# Mutating a nanobody against a cytochrome b5 heme-binding domain protein

Target, a eukaryotic cytochrome b5 heme-binding domain-containing protein: MSDKFQPKTAVQLDPPRDDPITIEELSKYDGEQSDKMYIAIKGTIFDVSHNIKAYGIGKGYHVLVGRDASRALGKSSLKPEDTDLAVSWDYSVLDERQLKVLDDWFTFFSNRYNIVGKVSNIPSTSSAAKN

Starting nanobody: QVQLQESGGGLVQAGGSLRLSCAASGRTSSDYSMGWFRKAPGKEREFVAAIDALGGETYYADSVKGRFAFSRDNAKNTVYLQMNSLKPEDTAVYYCVAMIFFSPDDNGDGYAHYWGQGTQVTVSS

Predicted complex (target, then binder):
């Protein structure tokens, strides 16, 4: 039991699911093509649909929706080179400090959002940081 | 490990000014959203000011807008709160906070994850 990044108000979470979801299918969960919004971190897919204020269309963090956002979150960057669908999953570029930031995001999401699947088709050219 | 140390608190007369500083460990001031919260006796903690790490925008509680100025010096890994035109209502313990995520729509509650020990600000009339 970790107190780190615990929400002030307790959140009821479903048991985690590990359904395989491709990068292409994940991109459809963007609050437009679907009424669901998903973000993946280190290949784990979180349902962020209820947090429209942060992730809804037109909001600052919407650029992370529909993709594995590991690079952007670890680098603390919303620049296109860190959020583009083709590269956003690839966190092999992160140094040890940035990996700790990414782990903090993972913990934050894990305490607030249901885990609904795993990304099934991370490109083989990625570093060993992914499994 | 994120560590935060506030300084600059003290006793000041109404209308006066104070500058709070918060020294953060490592590269915390650029890796995380940074903010200030305050707690007065008998009241819930209250959001004061914050800067979003990813977007870089600065936010203020309505009660301090126009009087307080948040700034960040990433080279020194330090954030500051310049407090002008102080009122007795500003009397509180002020906490430096590092947050993985900040949204003003949620008043910052539940997003503040690393807290300093706090510095007392007392404004006398």
């Amino acid at each position: 039991m970790s107190d780190k990044f615990q929400p002030k108000t307790a959140v009821q979470l479903d048991p985690p699911r590990d359904d395989p979801i491709t990068i292409e299918e994940l991109s459809k969960y963007d609050g437009e093509q679907s009424d669901k919004m998903y973000i993946a971190i280190k290949g784990t897919i979180f349902d962020v649909s209820h947090n429209i204020k942060a992730y809804g269309i037109g909001k600052g963090y919407h650029v992370l929706v529909g993709r594995d956002a590991s690079r952007a979150l670890g680098k603390s960057s919303l620049k296109p080179e860190d959020t583009d669908l083709a590269v956003s999953w690839d966190y092999s570029v992160l140094d040890e400090r940035q990996l700790k930031v990414l782990d903090d995001w993972f913990t934050f999401f894990s305490n607030r959002y249901n885990i609904v699947g795993k990304v099934s088709n991370i490109p083989s050219t990625s570093s060993a940081a992914k499994n | 490990q994120v560590q935060l140390q506030e300084s600059g608190g003290g006793l000041v007369q109404a209308g006066g000014s104070l500058r709070l500083s918060c020294a953060a460990s490592g590269r915390t001031s650029s890796d995380y959203s940074m903010g200030w919260f305050r707690k007065a006796p008998g009241k819930e903690r209250e959001f004061v000011a914050a800067i979003d790490a990813l977007g870089g925008e600065t936010y203020y509680a309505d009660s301090v807008k126009g009087r307080f100025a948040f700034s960040r010096d990433n080279a020194k890994n330090t954030v500051y709160l310049q407090m002008n035109s102080l009122k007795p209502e500003d009397t509180a313990v002020y906490y430096c906070v590092a947050m993985i995520f900040f949204s003003p729509d949620d008043n910052g509650d539940g997003y503040a994850h690393y807290w300093g020990q706090g510095t007392q600000v007392t404004v006398s009339s």

The target site combines a largely aromatic patch (Phe5, Tyr61, Trp105, Phe108) with charged neighbors (Lys8, Lys53, Arg97, Asp104, Arg112). The nanobody meets it with all three CDR loops. Numbering is sequential along each chain.

Nothing here is measured: every structure and outcome is a prediction. Each trial mutates the parent, the best nanobody so far.

## Trial 1

Phenylalanine 101 to isoleucine, aspartate 106 to leucine, aspartate 109 to glutamate and glycine 110 to arginine give what is expected to be a much weaker binder. No reliable pose emerges. The parent's Phe101 rests against target Ala54, Tyr61, Trp105 and Phe108. Losing that ring may hurt, as may placing arginine near target Lys8 and Arg112.

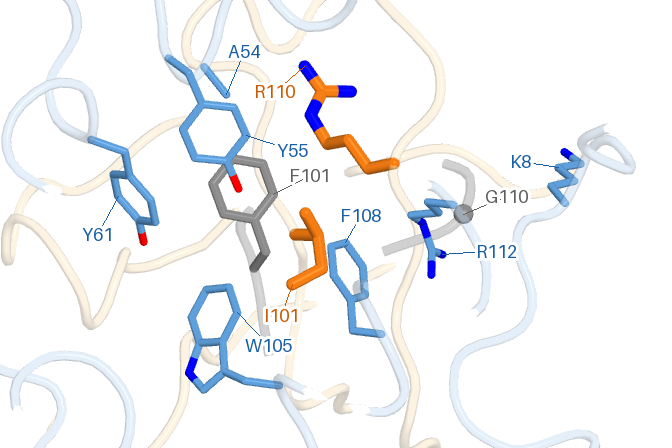
Ile101 and Arg110 overlaid on the parent's pose near target Lys8, Tyr61, Trp105 and Arg112, with old side chains gray, new ones orange and target residues blue. Each close-up shows one of several predicted models, with close polar atoms joined by dashes; the discussion ignores those that don't recur across predictions.

## Trial 2

With leucine 54 to lysine and histidine 113 to isoleucine, a much weaker binder is expected. Its placement is uncertain. Lysine brings charge to where CDR2 meets target Tyr61, Ser76, Leu78 and Trp105, probably a poor match, while isoleucine removes a ring lying against target Phe5.

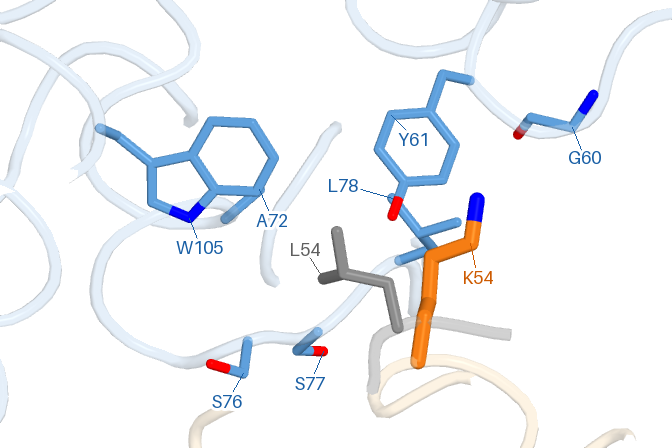
Lys54 overlaid on the parent's pose near target Tyr61, Leu78 and Trp105.

## Trial 3

Tyrosine 32 to phenylalanine, isoleucine 100 to proline, aspartate 109 to proline and glycine 110 to glutamate are expected to make a much weaker binder. The model finds no convincing pose. The prolines may distort CDR3, where Ile100 contacts target Phe5, Asp104, Trp105 and Phe108, and Asp109 forms a salt bridge with target Lys8.

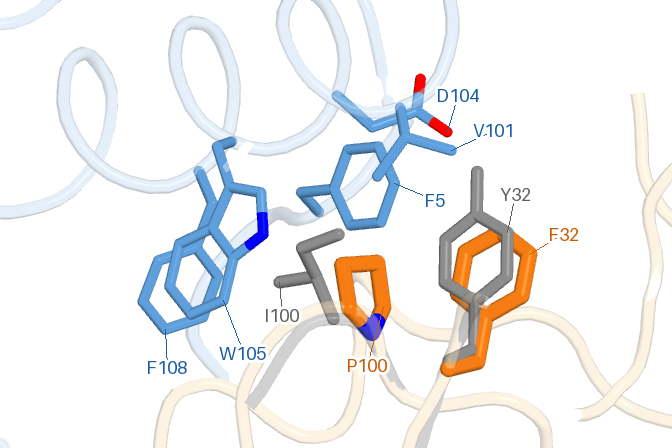
Pro100 and Phe32 overlaid on the parent's pose near target Phe5, Asp104 and Trp105.

## Trial 4

Glycine 55 to serine, isoleucine 100 to leucine, serine 103 to tyrosine and glycine 110 to aspartate yield what is expected to be a stronger binder, the new parent. Leu100 keeps isoleucine's partners, and Ser55 grazes target Leu78. Tyr103 reaches target Lys53, hydrogen-bonding to its backbone, while Asp110 adds a salt bridge to target Lys8. These new links plausibly help, though none is tested alone.

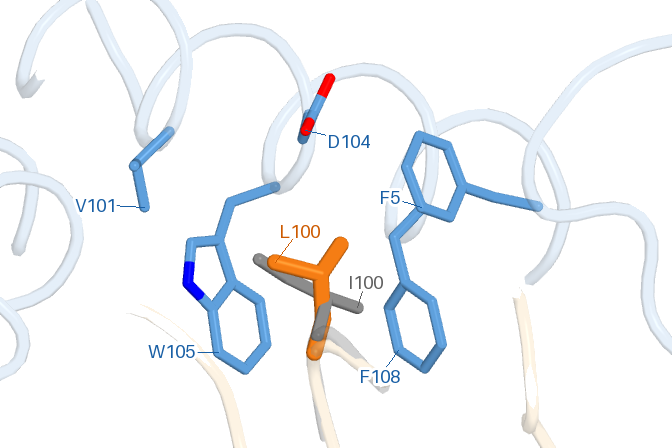
Isoleucine 100 to leucine, with target Phe5, Trp105 and Phe108.

## Trial 5

A much weaker binder is expected from aspartate 52 to alanine, leucine 100 to alanine, aspartate 105 to tyrosine and aspartate 110 to methionine. No dependable pose remains. The mutations remove the groups that hydrogen-bond to target Tyr61 and pair with target Lys8, and alanine probably underfills the aromatic patch.

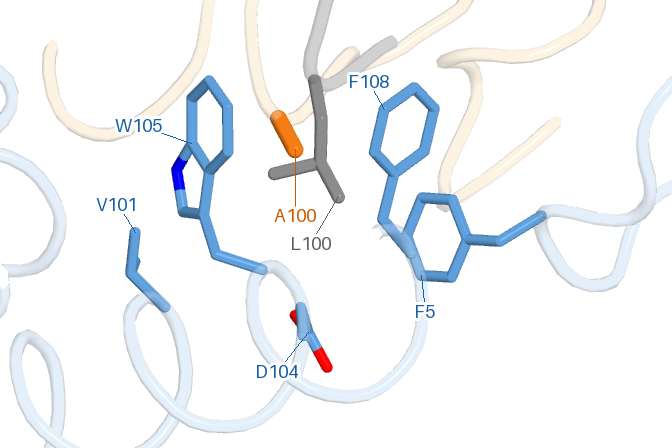
Leucine 100 to alanine, with target Phe5, Trp105 and Phe108.

## Trial 6

Serine 29 to valine with tyrosine 32 to phenylalanine is expected to produce a much stronger binder, which becomes the parent. Val29 makes no lasting contact, and Phe32 gives up tyrosine's hydrogen bond to target Asp104. The nanobody's Arg27, however, leaves the like-charged target Arg97 to form a salt bridge with Asp104. This better charge pairing in CDR1 may explain the gain.

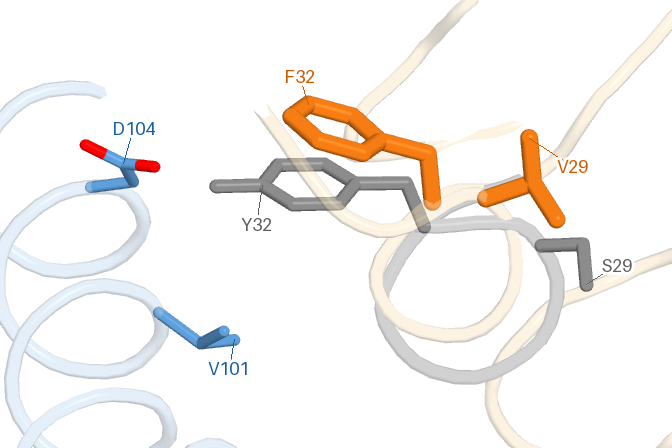
Phe32 and Val29, with target Val101 and Asp104.

## Trial 7

After phenylalanine 102 to methionine and histidine 113 to aspartate, the nanobody is expected to be a much weaker binder. The pose shifts, and Met102 only brushes target Tyr61. Asp113 loses histidine's contacts with target Phe5 and Phe108, rings that probably suit a carboxylate poorly.

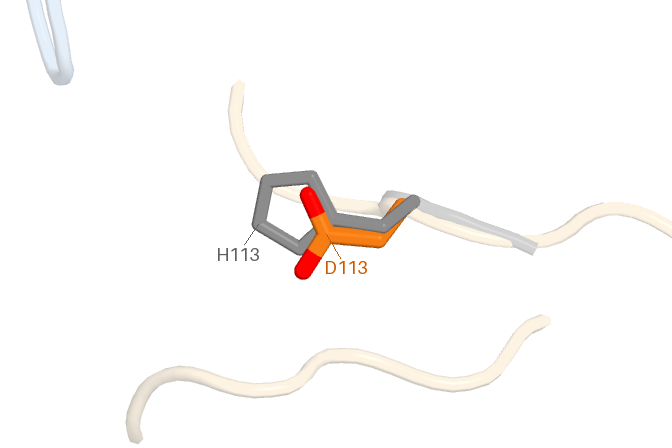
Histidine 113 to aspartate, with the parent overlaid on the new pose.

## Trial 8

Threonine 28 to proline, leucine 54 to isoleucine, leucine 100 to threonine and phenylalanine 101 to leucine are expected to leave a much weaker binder. It has no trustworthy pose. Nonpolar contacts around target Tyr61, Trp105 and Phe108 all change together, and a polar Thr100 and smaller Leu101 may cover those rings less well.

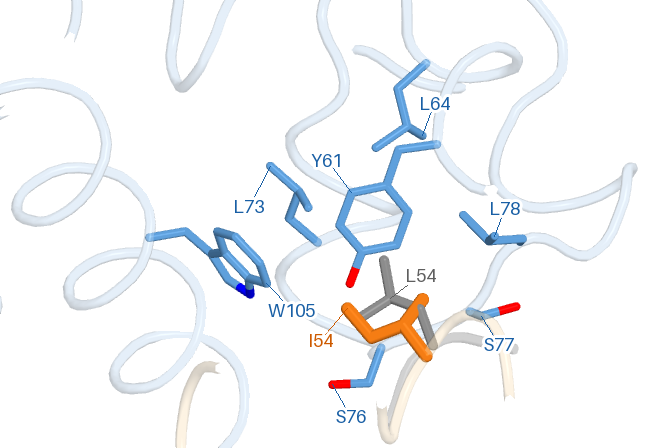
Leucine 54 to isoleucine, with target Tyr61, Ser76 and Leu78.

## Trial 9

Combining aspartate 31 to tryptophan, phenylalanine 32 to histidine, leucine 100 to asparagine and tyrosine 111 to valine gives what is expected to be a much weaker binder. Its position is unresolved. Possible causes include losing Asp31's salt bridge to target Arg97, losing Tyr111's ring against target Phe108, and putting an amide into the aromatic patch.

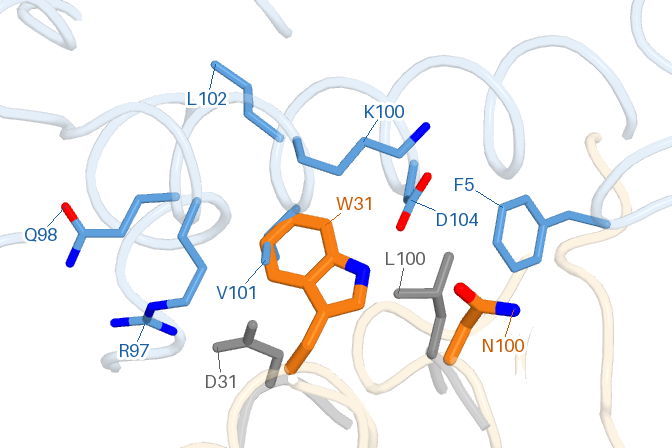
Trp31 and Asn100 overlaid on the parent's pose near target Phe5, Arg97 and Val101.

## Trial 10

Threonine 28 to serine is expected to give a weaker binder. Both residues only skim target Arg97, and the nanobody's Leu54 even regains contact with target Trp105. The contacts do not explain the decline.

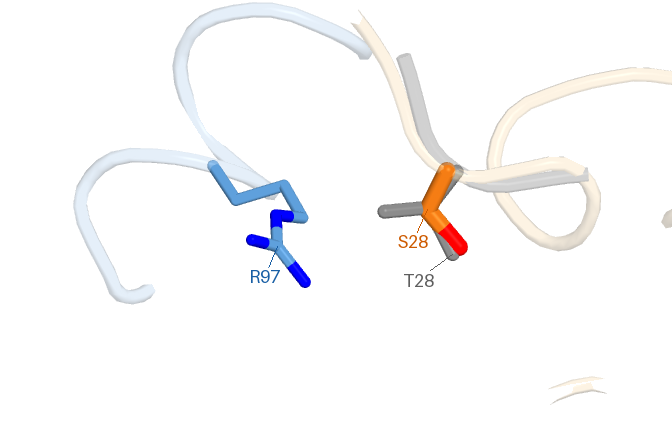
Threonine 28 to serine, with target Arg97.

## Trial 11

For phenylalanine 102 to methionine alone, a weaker binder is expected. Neither side chain holds a target contact, so the ring may instead support CDR3's shape. The drop is smaller than in trial 7, suggesting that Asp113 added harm there.

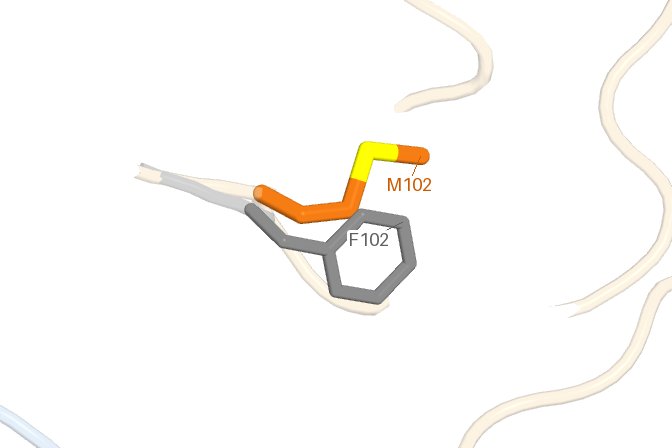
Phenylalanine 102 to methionine, with no target residue close enough to draw.

## Trial 12

Aspartate 52 to tyrosine, phenylalanine 101 to methionine, aspartate 106 to glycine and aspartate 109 to glutamate make what is expected to be a weaker binder. Met101 still contacts target Tyr61, Trp105 and Phe108. However, Tyr52 lacks aspartate's hydrogen bond to target Tyr61, and Glu109 misses target Lys8 despite keeping its charge, so side-chain length may matter.

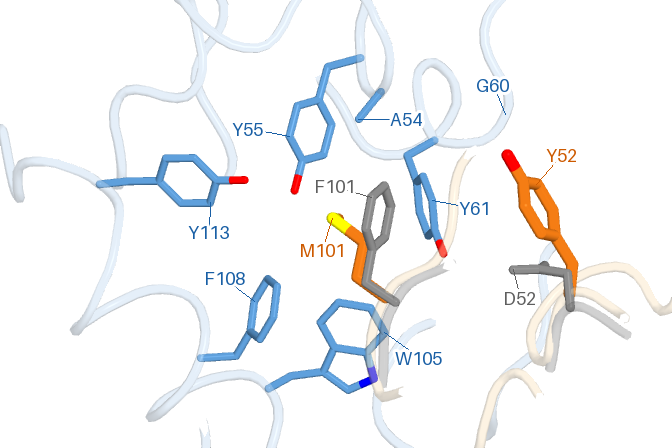
Met101 and Tyr52, with target Gly60, Tyr61, Trp105 and Phe108.

## Trial 13

With aspartate 105 to glutamate and aspartate 109 to proline, the design is expected to be a much weaker binder. It adopts a different pose, with Glu105 only grazing target Lys8. Proline cannot keep Asp109's salt bridge to that lysine and may also bend CDR3.

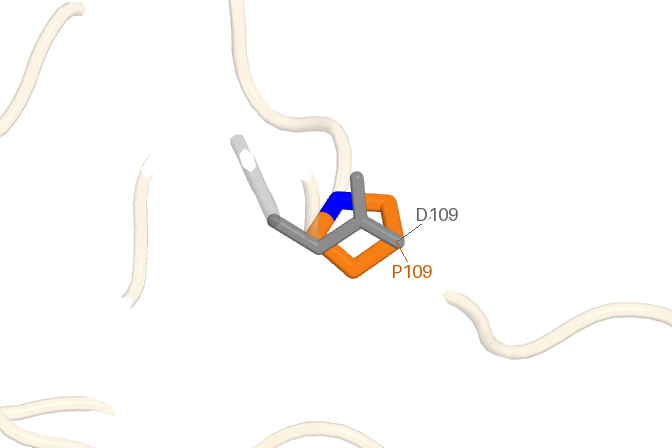
Aspartate 109 to proline, with the parent overlaid on the new pose.

## Trial 14

Leucine 100 to valine is expected to make a stronger binder and is carried forward. Valine keeps the contacts with target Phe5, Asp104, Trp105 and Phe108, while the nanobody's Leu54 regains target Trp105. A compact, still hydrophobic side chain may let the loops seat better.

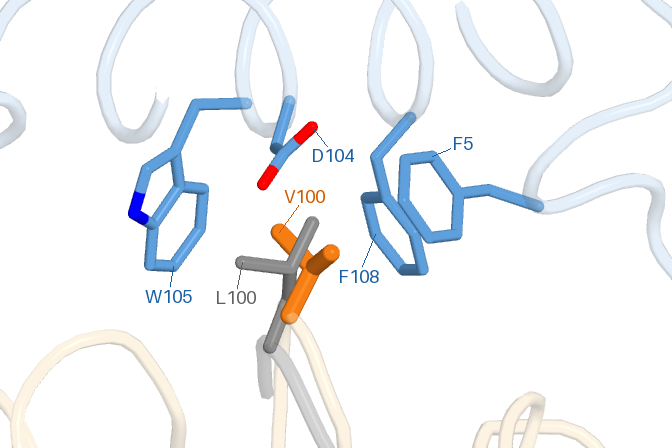
Leucine 100 to valine, with target Phe5, Asp104, Trp105 and Phe108.

## Trial 15

Leucine 54 to serine, aspartate 105 to tyrosine, tyrosine 111 to phenylalanine and histidine 113 to aspartate lead to what is expected to be a much weaker binder. No credible pose is found. Serine probably cannot replace leucine against target Tyr61, Leu78 and Trp105, and the parent's contacts with target Lys53 and Phe5 are also at stake.

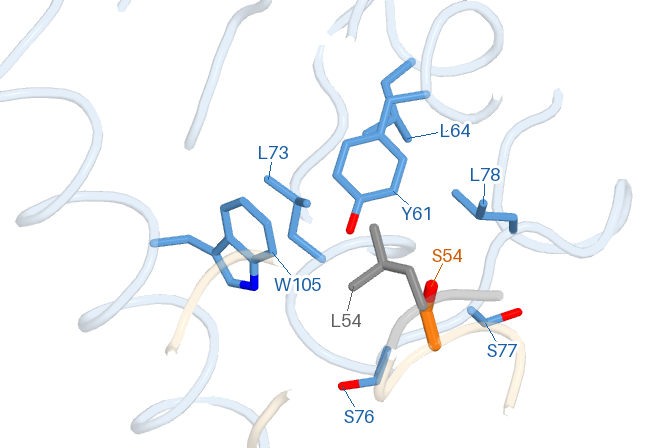
Ser54 overlaid on the parent's pose near target Tyr61, Leu78 and Trp105.

## Trial 16

From phenylalanine 32 to leucine, leucine 54 to valine, tyrosine 111 to phenylalanine and tyrosine 114 to glutamate, a much weaker binder is expected. The nanobody docks differently. Val54 trades leucine's partners for target Gly60, Phe111 moves onto the aromatic patch, and Glu114 leaves target Phe5 for Arg97. That new salt bridge apparently does not compensate for the rearrangement.

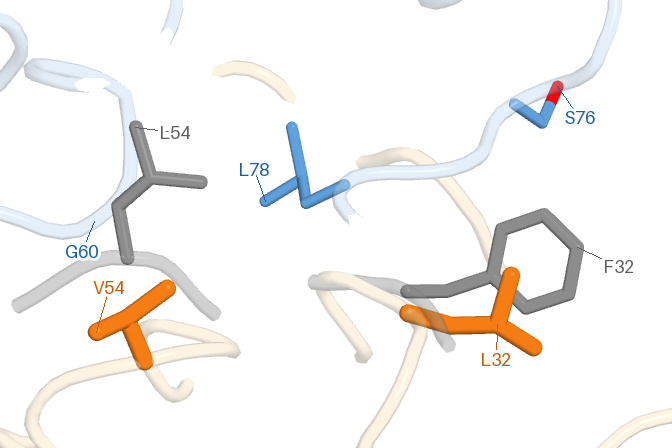
Val54 and Leu32 near target Gly60, Ser76 and Leu78, with the parent overlaid on the new pose.

## The resulting design

The best design, from trial 14: QVQLQESGGGLVQAGGSLRLSCAASGRTVSDFSMGWFRKAPGKEREFVAAIDALSGETYYADSVKGRFAFSRDNAKNTVYLQMNSLKPEDTAVYYCVAMVFFYPDDNGDDYAHYWGQGTQVTVSS

It carries Val29, Phe32, Ser55, Val100, Tyr103 and Asp110. Its interface is confidently modelled, and it is expected to be a much stronger binder than the starting nanobody.

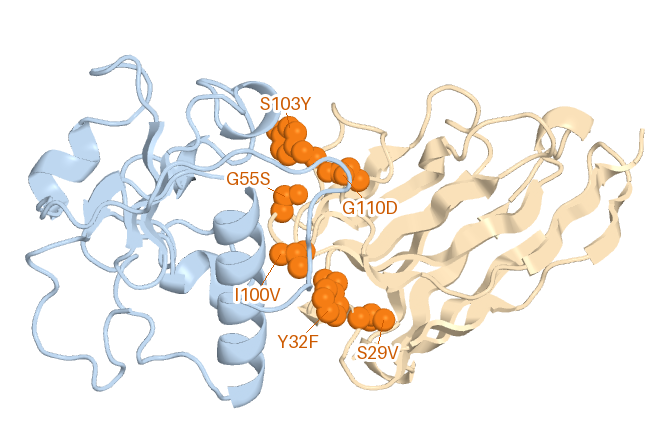
The final complex, with target pale blue, nanobody pale orange and mutated side chains as orange spheres.

## What the target wants

The predictions favor a hydrophobic center. Nanobody Leu54, Val100 and Phe101 cover the patch around target Trp105, with valine preferred to leucine at 100. The rings of nanobody Tyr111, His113 and Tyr114 meet target Phe108 and Phe5.

At the rim, they favor complementary charges: nanobody Arg27 with target Asp104, Asp31 with target Arg97, Asp109 with target Lys8, and Asp110 with target Arg112. Nanobody Asp52 hydrogen-bonds to target Tyr61, and Tyr103 lies against target Lys53. Val29 and Phe32 are favored as a pair, and Thr28 and Phe102 are worth keeping despite little direct contact.

The predictions discourage polar or very small residues at 54 and 100, aliphatic replacements for Phe101, aspartate at 113, and proline at 100 or 109. These cautions come from combined mutations, so individual blame remains uncertain.